# Side-chain swaps in an antibody against nitrogen regulatory protein P-II

Target, nitrogen regulatory protein P-II: MKKVEAIIHSYKIEEVKLALVNVGIIGMTISELKGFGSQKGVTTRYRGSEYKVEFLPKIKVEIVVDDEQADYIVQQISLAARTGEIGDGKIFVRPINNVIRIRTNEQGIAAM

Starting Fv (heavy chain HC and light chain LC, each numbered sequentially): VH: QITLKESGPTLVKPTQTLTLTCTFSGFSSSKSSVVLSWIRQPPGKALEWLASIFNKKIKVYNPSLKSRLTVTKDTSKNQVVLTMTNMDPVDTATYYCARQDGTTLDYWGQGTLVTVSS VL: DIQMTQSPSSLSTSVGDRVTITCRASQDISIHLAWYQQKPGKAPKLLIYDAKKLQSGVASRFSGSGSGTDFTFTISSLQPEDVATYFCQQQYANIFTFGQGTKLEIK

Folding the sequences together gives this model.
């Protein structure tokens, strides 16, 4: 099992959500974030006392998928979130040892 | 060398179920996010996307036709199968199988004309 | 549902002329637009993807531009072998739609 975590432009959430729902991914979690890592809108100055590092609104989307689906889901998120500009974000993929459904105690693939 | 070939009946009566098979070669669906799609084109008219399949769990259907369509994939035979129920003369079209790469259809089969008439 | 509208529906021009075909989406589709060539009795052939990127093996006289809702396909100098129907295609959230096509003929 893999956990897919995508940090995307906040205004891309509806397109990403629809792309995932349309391929049968219903269980997803989002978090509202602020982040930076691009040069856009950044102004820096040392000793002269002007620092401008702008945190931009981002959304983190988290889903857990089967190993077989991980590459496909990463591609779906990438295609839906991409603008071609700096700041499109990143997708992180990591293995998950187990998933437990709190209501029923189902475990692993059965809990997804 | 990438190839896709559609096979199945060329004549179907109204209300019958159409079953088409796409046999593909020259690429492996197990190594990449490879998706196979079905598209149809009525004579002299625009193309219409029908369905796409990645695997047993991930399939997408044209919402306007979803109740009539089923797509399955047999990786052991390199085949994708489309089933369309309750055929009508307006469903007369050339049916294509295509490989999807990202948001586009980069390789197409030659197509098979299916005529629906009594 | 996203509608794709092509203009013109047919075009007749001379070898060597510049050909321009437009495609308009009913909503913003970013750069997710492709252009296809279809010759009579043949399957479509992908020419342009991501609005402006040339598919491998496609002649450099073909080009695309645009983003958002308005897209343009251009043949810089029409050749005899370019007689075909051309159409655009978009994909939004895994749902595909195609333009109605532009039939291109040579005088």
């Amino acid at each position: 099992m893999k956990k897919v975590e995508a940090i995307i432009h906040s205004y891309k959430i509806e397109e990403v959500k629809l792309a995932l729902v349309n391929v049968g991914i219903i269980g997803m979690t989002i978090s509202e974030l602020k982040g930076f890592g691009s040069q856009k809108g950044v102004t820096t100055r040392y000793r002269g006392s002007e620092y401008k590092v702008e945190f931009l609104p981002k959304i983190k989307v988290e889903i857990v998928v089967d190993d077989e689906q991980a590459d496909y889901i990463v591609q779906q998120i990438s295609l839906a979130a991409r603008t071609g500009e700096i700041g499109d974000g990143k997708i992180f993929v990591r293995p998950i040892n187990n998933v437990i459904r709190i209501r029923t105690n189902e475990q692993g693939i059965a809990a997804m | 060398q990438i190839t896709l070939k559609e096979s199945g009946p060329t004549l179907v009566k109204p209300t019958q179920t159409l079953t088409l098979t796409c046999t593909f070669s020259g690429f492996s669906s197990s190594k990449s996010s490879v998706v196979l799609s079905w598209i149809r084109q009525p004579p002299g008219k625009a193309l219409e996307w029908l369905a796409s399949i990645f695997n047993k769990k991930i399939k997408v259907y044209n919402p306007s036709l979803k109740s009539r369509l089923t797509v399955t994939k047999d990786t052991s035979k390199n085949q994708v199968v489309l089933t369309m129920t309750n055929m009508d003369p307006v469903d007369t079209a050339t049916y294509y199988c295509a490989r999807q790469d990202g948001t586009t259809l980069d390789y197409w089969g030659q197509g098979t004309l299916v005529t629906v008439s009594s | 549902d996203i509608q794709m509208t092509q203009s013109p529906s047919s075009l007749s021009t001379s070898v060597g002329d510049r050909v321009t075909i437009t495609c308009r989406a009913s909503q913003d589709i970013s750069i997710h637009l492709a252009w296809y060539q279809q010759k009579p009795g043949k399957a479509p052939k992908l020419l342009i993807y991501d609005a402006k990127k040339l598919q491998s093996g496609v002649a450099s006289r073909f080009s695309g531009s645009g983003s958002g809702t308005d897209f343009t396909f251009t043949i810089s100098s029409l050749q005899p072998e370019d007689v075909a129907t051309y159409f655009c295609q978009q994909q939004y959230a895994n749902i595909f739609t195609f333009g109605q096509g532009t039939k291109l003929e040579i005088k």

All structures and outcomes here are computed predictions rather than measurements, and real binding may differ.

## Round 1: HC F54->W and LC H32->R

Q: What is the predicted verdict on HC F54->W with LC H32->R: a help, a hindrance or neither?

A: A large hindrance, so the starting design remains the template. There, HC F54 in CDR-H2 rests against target Y72, and LC H32 in CDR-L1 hydrogen-bonds to the backbone of target L79. With both side chains enlarged, no reliable complex emerges, and neither swap can be singled out.

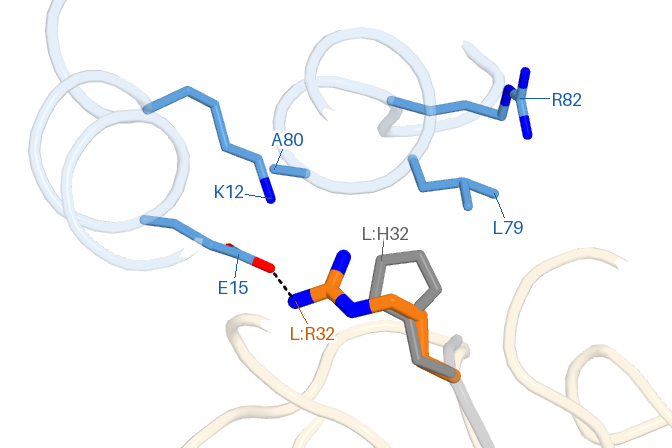
LC H32->R near target K12, E15, L79, A80 and R82, with the old side chain gray, the new one orange and target residues blue. Dashes in these pictures mark polar contacts in a single prediction; some don't hold up in repeat predictions, and the text doesn't count them.

## Round 2: HC F54->M and HC N55->R

Q: Does the HC F54->M, HC N55->R variant show enhanced predicted affinity over the template?

A: No, diminished, and both swaps are dropped. HC M54 keeps the contact with target Y72 and adds Q69. Its CDR-H2 neighbour N55 only grazes target E68 and Q69, whereas R55 forms a salt bridge with E68. These added contacts do not explain the decline.

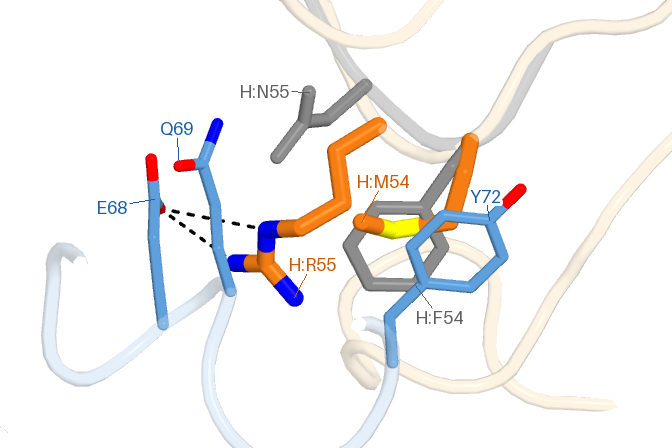
HC F54->M and HC N55->R with target E68, Q69 and Y72.

## Round 3: HC F54->W

Q: Quick question: is HC F54->W alone expected to improve binding?

A: No, predicted binding is worse, and the template stays. Tryptophan reaches target Q69 as well as Y72, but HC V35 in CDR-H1 loses its own contact with Y72. The larger ring may disturb the fit around that tyrosine.

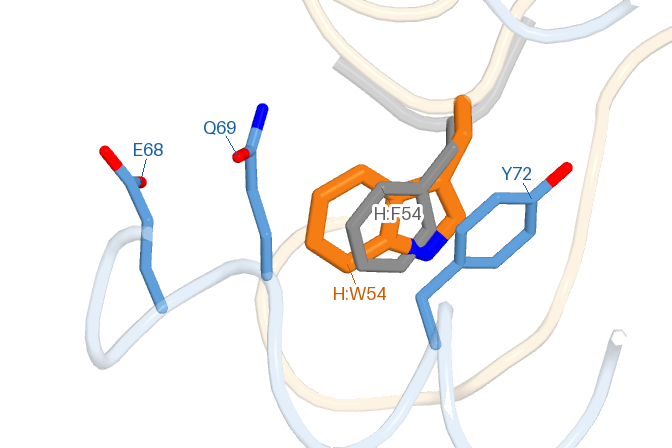
HC F54->W with target E68, Q69 and Y72.

## Round 4: HC N55->F

Q: Suppose HC N55->F is introduced. What happens to predicted binding?

A: It decreases sharply, so HC N55 stays. Asparagine lightly brushes target E68 and Q69, while the phenylalanine variant cannot be placed with confidence. A bulky hydrophobic ring probably suits these polar neighbours poorly.

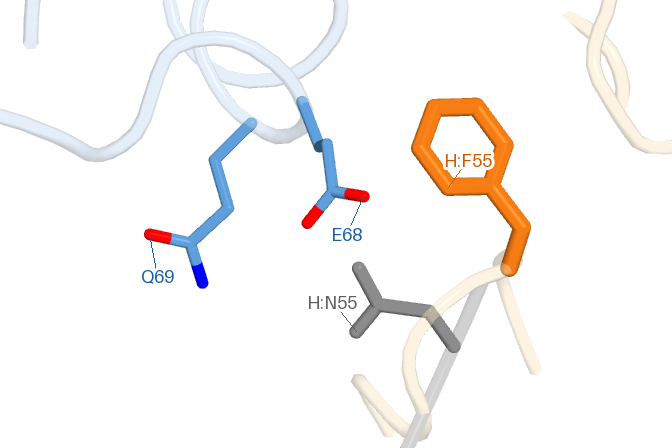
HC N55->F with target E68 and Q69.

## Round 5: LC Y92->N and LC N94->L

Q: Is LC Y92->N with LC N94->L predicted to help binding, hinder it or do neither?

A: To hinder it greatly, and neither CDR-L3 swap is kept. In the template, LC Y92 lies against target E15. LC N94 touches target V23 and hydrogen-bonds to Q76 and the A19 backbone. Leucine's side chain cannot make such bonds, though the modelled complex is too uncertain to show new contacts.

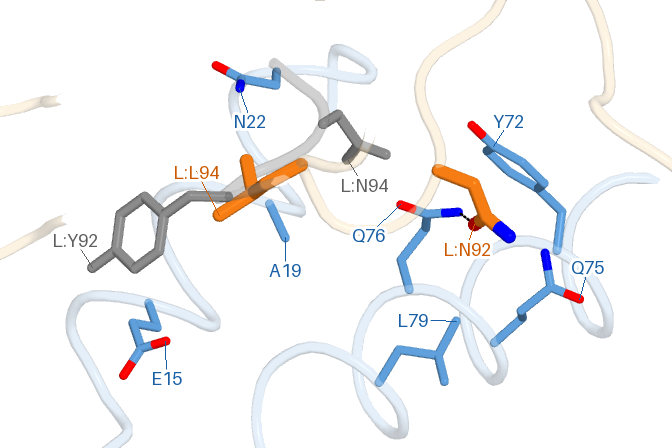
LC N94->L and LC Y92->N with target E15, A19, N22, Y72, Q75, Q76 and L79.

## Round 6: LC Y92->N

Q: Does LC Y92->N alone enhance modelled affinity over the template?

A: No, it diminishes it, and tyrosine stays. Packing against target E15 gives way to glancing contact with E15 and L18, suggesting that asparagine is too short. The decline is milder than in round 5, so LC N94->L probably adds harm there.

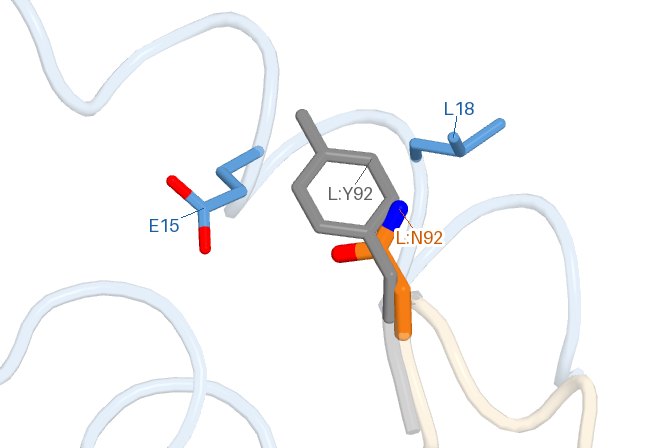
LC Y92->N with target E15 and L18.

## Round 7: HC G102->A

Q: In brief, is HC G102->A predicted to make the antibody bind better?

A: No, predicted binding stays about the same, and the template is unchanged. This CDR-H3 glycine skims target Q75 and L79, while alanine's methyl group settles against L79. The extra carbon appears tolerated without bringing a clear benefit.

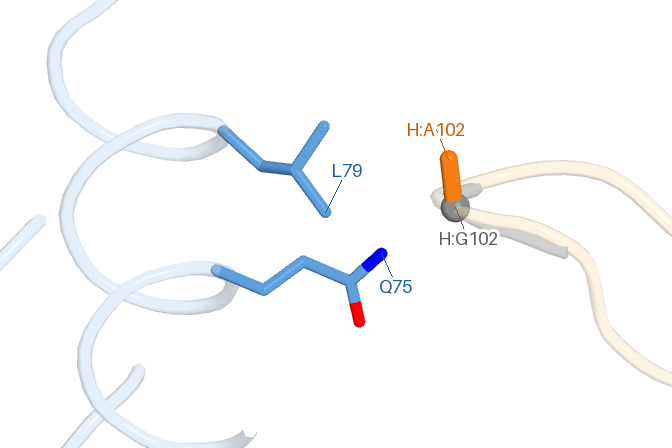
HC G102->A with target Q75 and L79.

## Round 8: HC I58->L

Q: If HC I58->L goes in, what is expected of binding?

A: Predicted binding increases, and this becomes the template. In CDR-H2, isoleucine contacts target V23, Q69 and Y72. Leucine keeps the latter two and trades V23 for I25 and I73, while HC K59 gains a backbone-to-backbone hydrogen bond with target V23. Moving the side chain's branch outward seems to improve the hydrophobic fit and let the backbones meet.

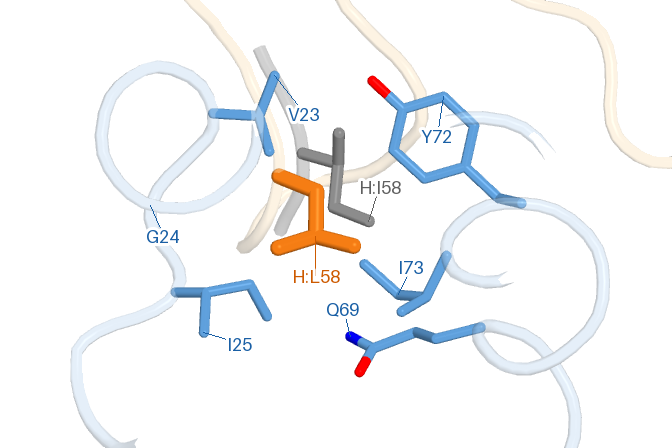
HC I58->L with target V23, G24, I25, Q69, Y72 and I73.

## Round 9: HC S33->I and LC I31->F

Q: What is the computed verdict on HC S33->I with LC I31->F: help, hindrance or neither?

A: A help, and both join the template. Neither original residue touches the target consistently. Now HC I33 in CDR-H1 lies against target D71, Y72 and Q75 on a helix, and LC F31 in CDR-L1 meets target loop residues R82 and T83. Both plausibly bury more surface, but their contributions cannot be separated.

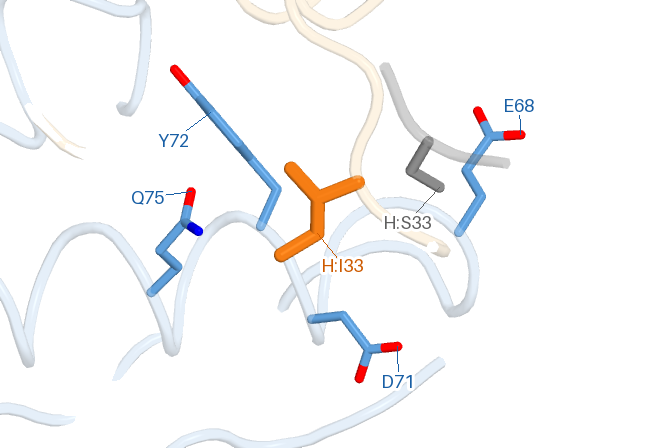
HC S33->I with target E68, D71, Y72 and Q75.

## Round 10: LC N94->W

Q: Does the LC N94->W variant show enhanced computed affinity?

A: No, greatly diminished, so asparagine stays. Its hydrogen bonds to target A19 and Q76 and its contact with V23 give way to an uncertain binding arrangement. Together with round 5, this suggests the site needs a compact polar side chain.

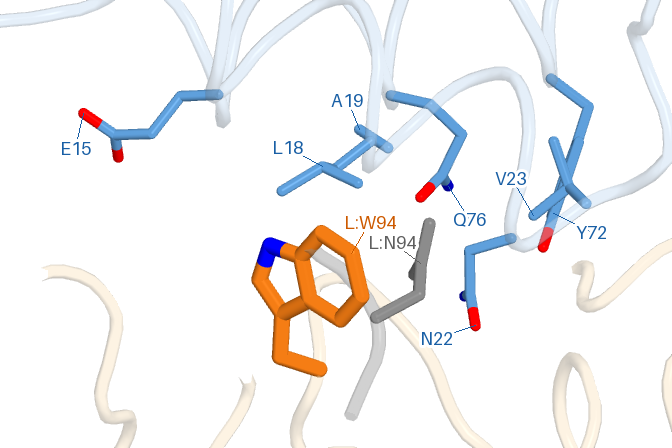
LC N94->W with target E15, L18, A19, N22, V23, Y72 and Q76.

## Round 11: LC F31->H

Q: Quick check: does LC F31->H improve predicted binding?

A: No, it is far worse, and the template keeps LC F31. Phenylalanine leans on target R82 and T83, whereas histidine finds no lasting contact and the antibody sits differently. The smaller, more polar ring may pack less well here.

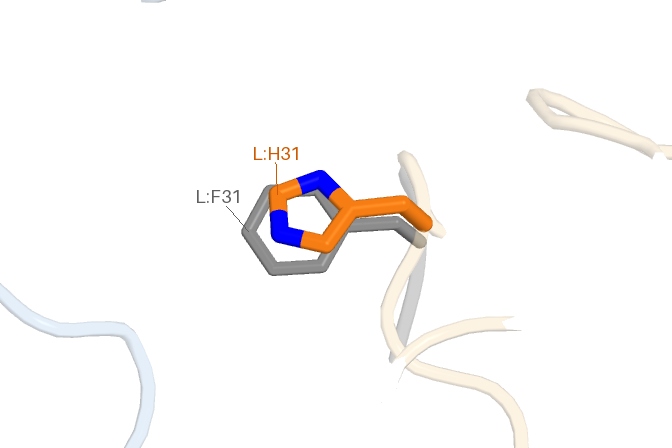
LC F31->H, with the old binder laid onto the new pose and no target residue close enough to draw.

## Round 12: HC F54->N

Q: Suppose HC F54->N is made. How does modelled binding respond?

A: It decreases steeply, and the swap is discarded. In the current template, HC F54 spans target E68, Q69 and Y72. Asparagine holds none of them, and the binding orientation changes. Given the tryptophan and methionine variants too, phenylalanine's particular size and flat shape seem to matter.

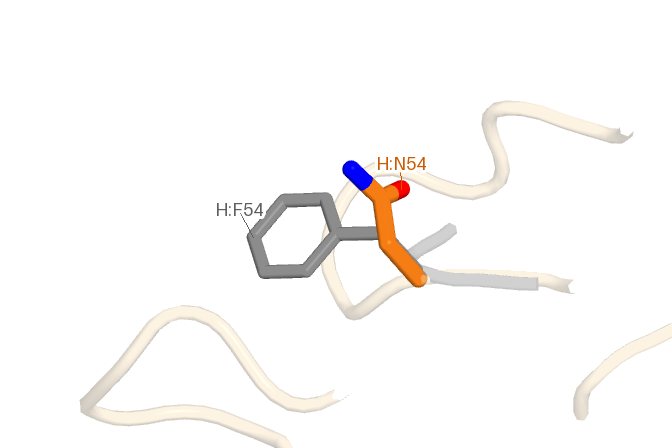
HC F54->N, with the old binder overlaid on the new pose and no target residue near enough to show.

## Round 13: HC N55->H

Q: Is HC N55->H expected to be a help, a hindrance or neither?

A: A hindrance, so the template stands. Histidine turns faint contacts with target E68 and Q69 into packing and hydrogen-bonds to E68. However, HC F54 shifts from those residues to target V23 and Q76, adding a backbone hydrogen bond to Y72, and HC T103 in CDR-H3 loses target L79. The rearrangement may cost more than the new bonds provide.

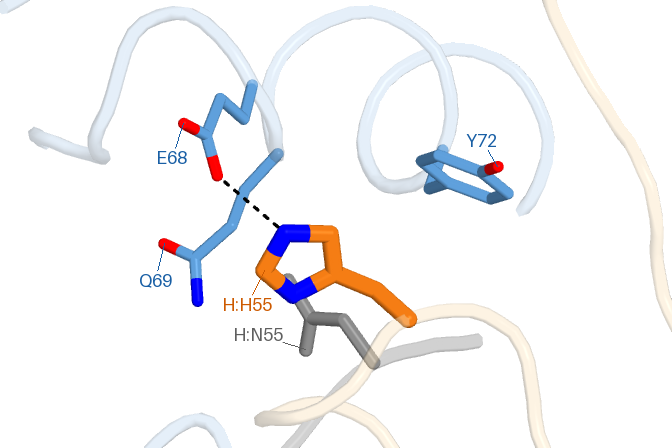
HC N55->H with target E68, Q69 and Y72.

## Round 14: HC L58->F and LC A93->S

Q: Does HC L58->F with LC A93->S enhance predicted affinity over the template?

A: No, it is much diminished, and both are dropped. HC L58 fits among target I25, Q69, Y72 and I73. LC A93 in CDR-L3 touches target L18 and A19, and its backbone hydrogen-bonds to N22. The variant has no dependable placement. Crowding by phenylalanine, serine's polarity or both could be responsible.

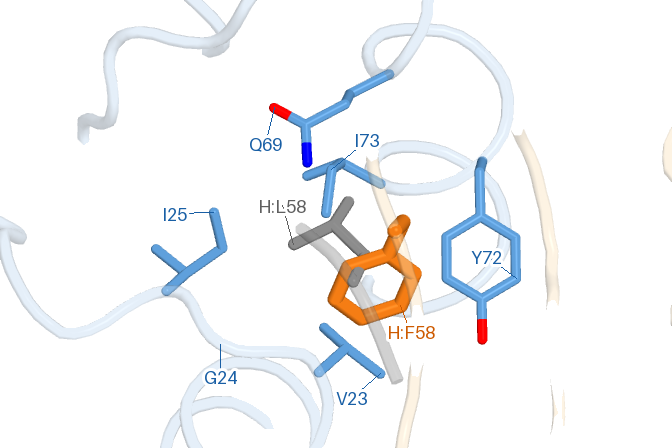
HC L58->F with target V23, G24, I25, Q69, Y72 and I73.

## Round 15: HC V60->S

Q: Briefly, is HC V60->S expected to strengthen binding?

A: Yes, predicted binding goes up, and the swap joins the template. In CDR-H2, valine touches target N22 and V23. Serine keeps only V23, while LC I95 in CDR-L3 picks up target N22. The smaller side chain may let the light chain settle closer.

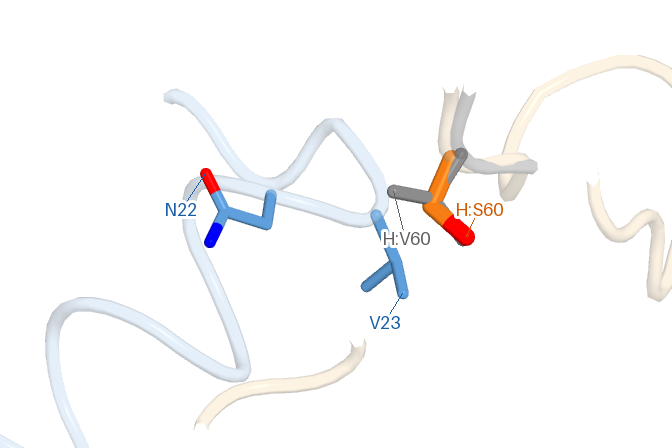
HC V60->S with target N22 and V23.

## The resulting design and what the target wants

Best design overall: VH: QITLKESGPTLVKPTQTLTLTCTFSGFSSSKSIVVLSWIRQPPGKALEWLASIFNKKLKSYNPSLKSRLTVTKDTSKNQVVLTMTNMDPVDTATYYCARQDGTTLDYWGQGTLVTVSS VL: DIQMTQSPSSLSTSVGDRVTITCRASQDISFHLAWYQQKPGKAPKLLIYDAKKLQSGVASRFSGSGSGTDFTFTISSLQPEDVATYFCQQQYANIFTFGQGTKLEIK

It carries HC S33->I, HC I58->L, HC V60->S and LC I31->F. Its interface is modelled with confidence, and its predicted binding is far better than the starting design's.

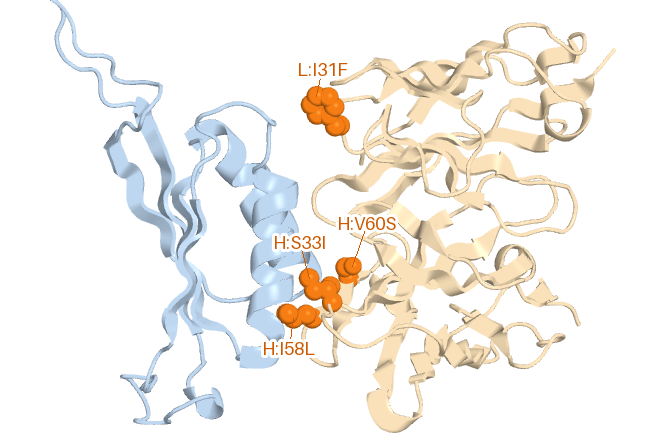
The whole final complex, with the target pale blue, the binder pale orange and side chains that differ from the start as orange spheres.

The predictions favor a closely fitted hydrophobic cluster around target Y72, made of HC I33, V35, F54 and L58. Beside it, they retain the salt bridge from HC K57 to target D66 and the backbone bond from HC K59 to target V23, and prefer a small serine at HC 60.

On the light chain, they favor aromatic Y92 against target E15 and compact, polar N94 bonding to target A19 and Q76. LC A93 and I95 meet target N22, while LC H32 and HC T103 hold target L79. Phenylalanine is preferred to histidine at LC 31, although it is not among the final design's steady contacts.

The predictions argue against enlarging HC N55, replacing HC F54, shortening LC Y92 or putting hydrophobic bulk at LC 94. They favor preserving the surrounding fit over adding a contact that disturbs it.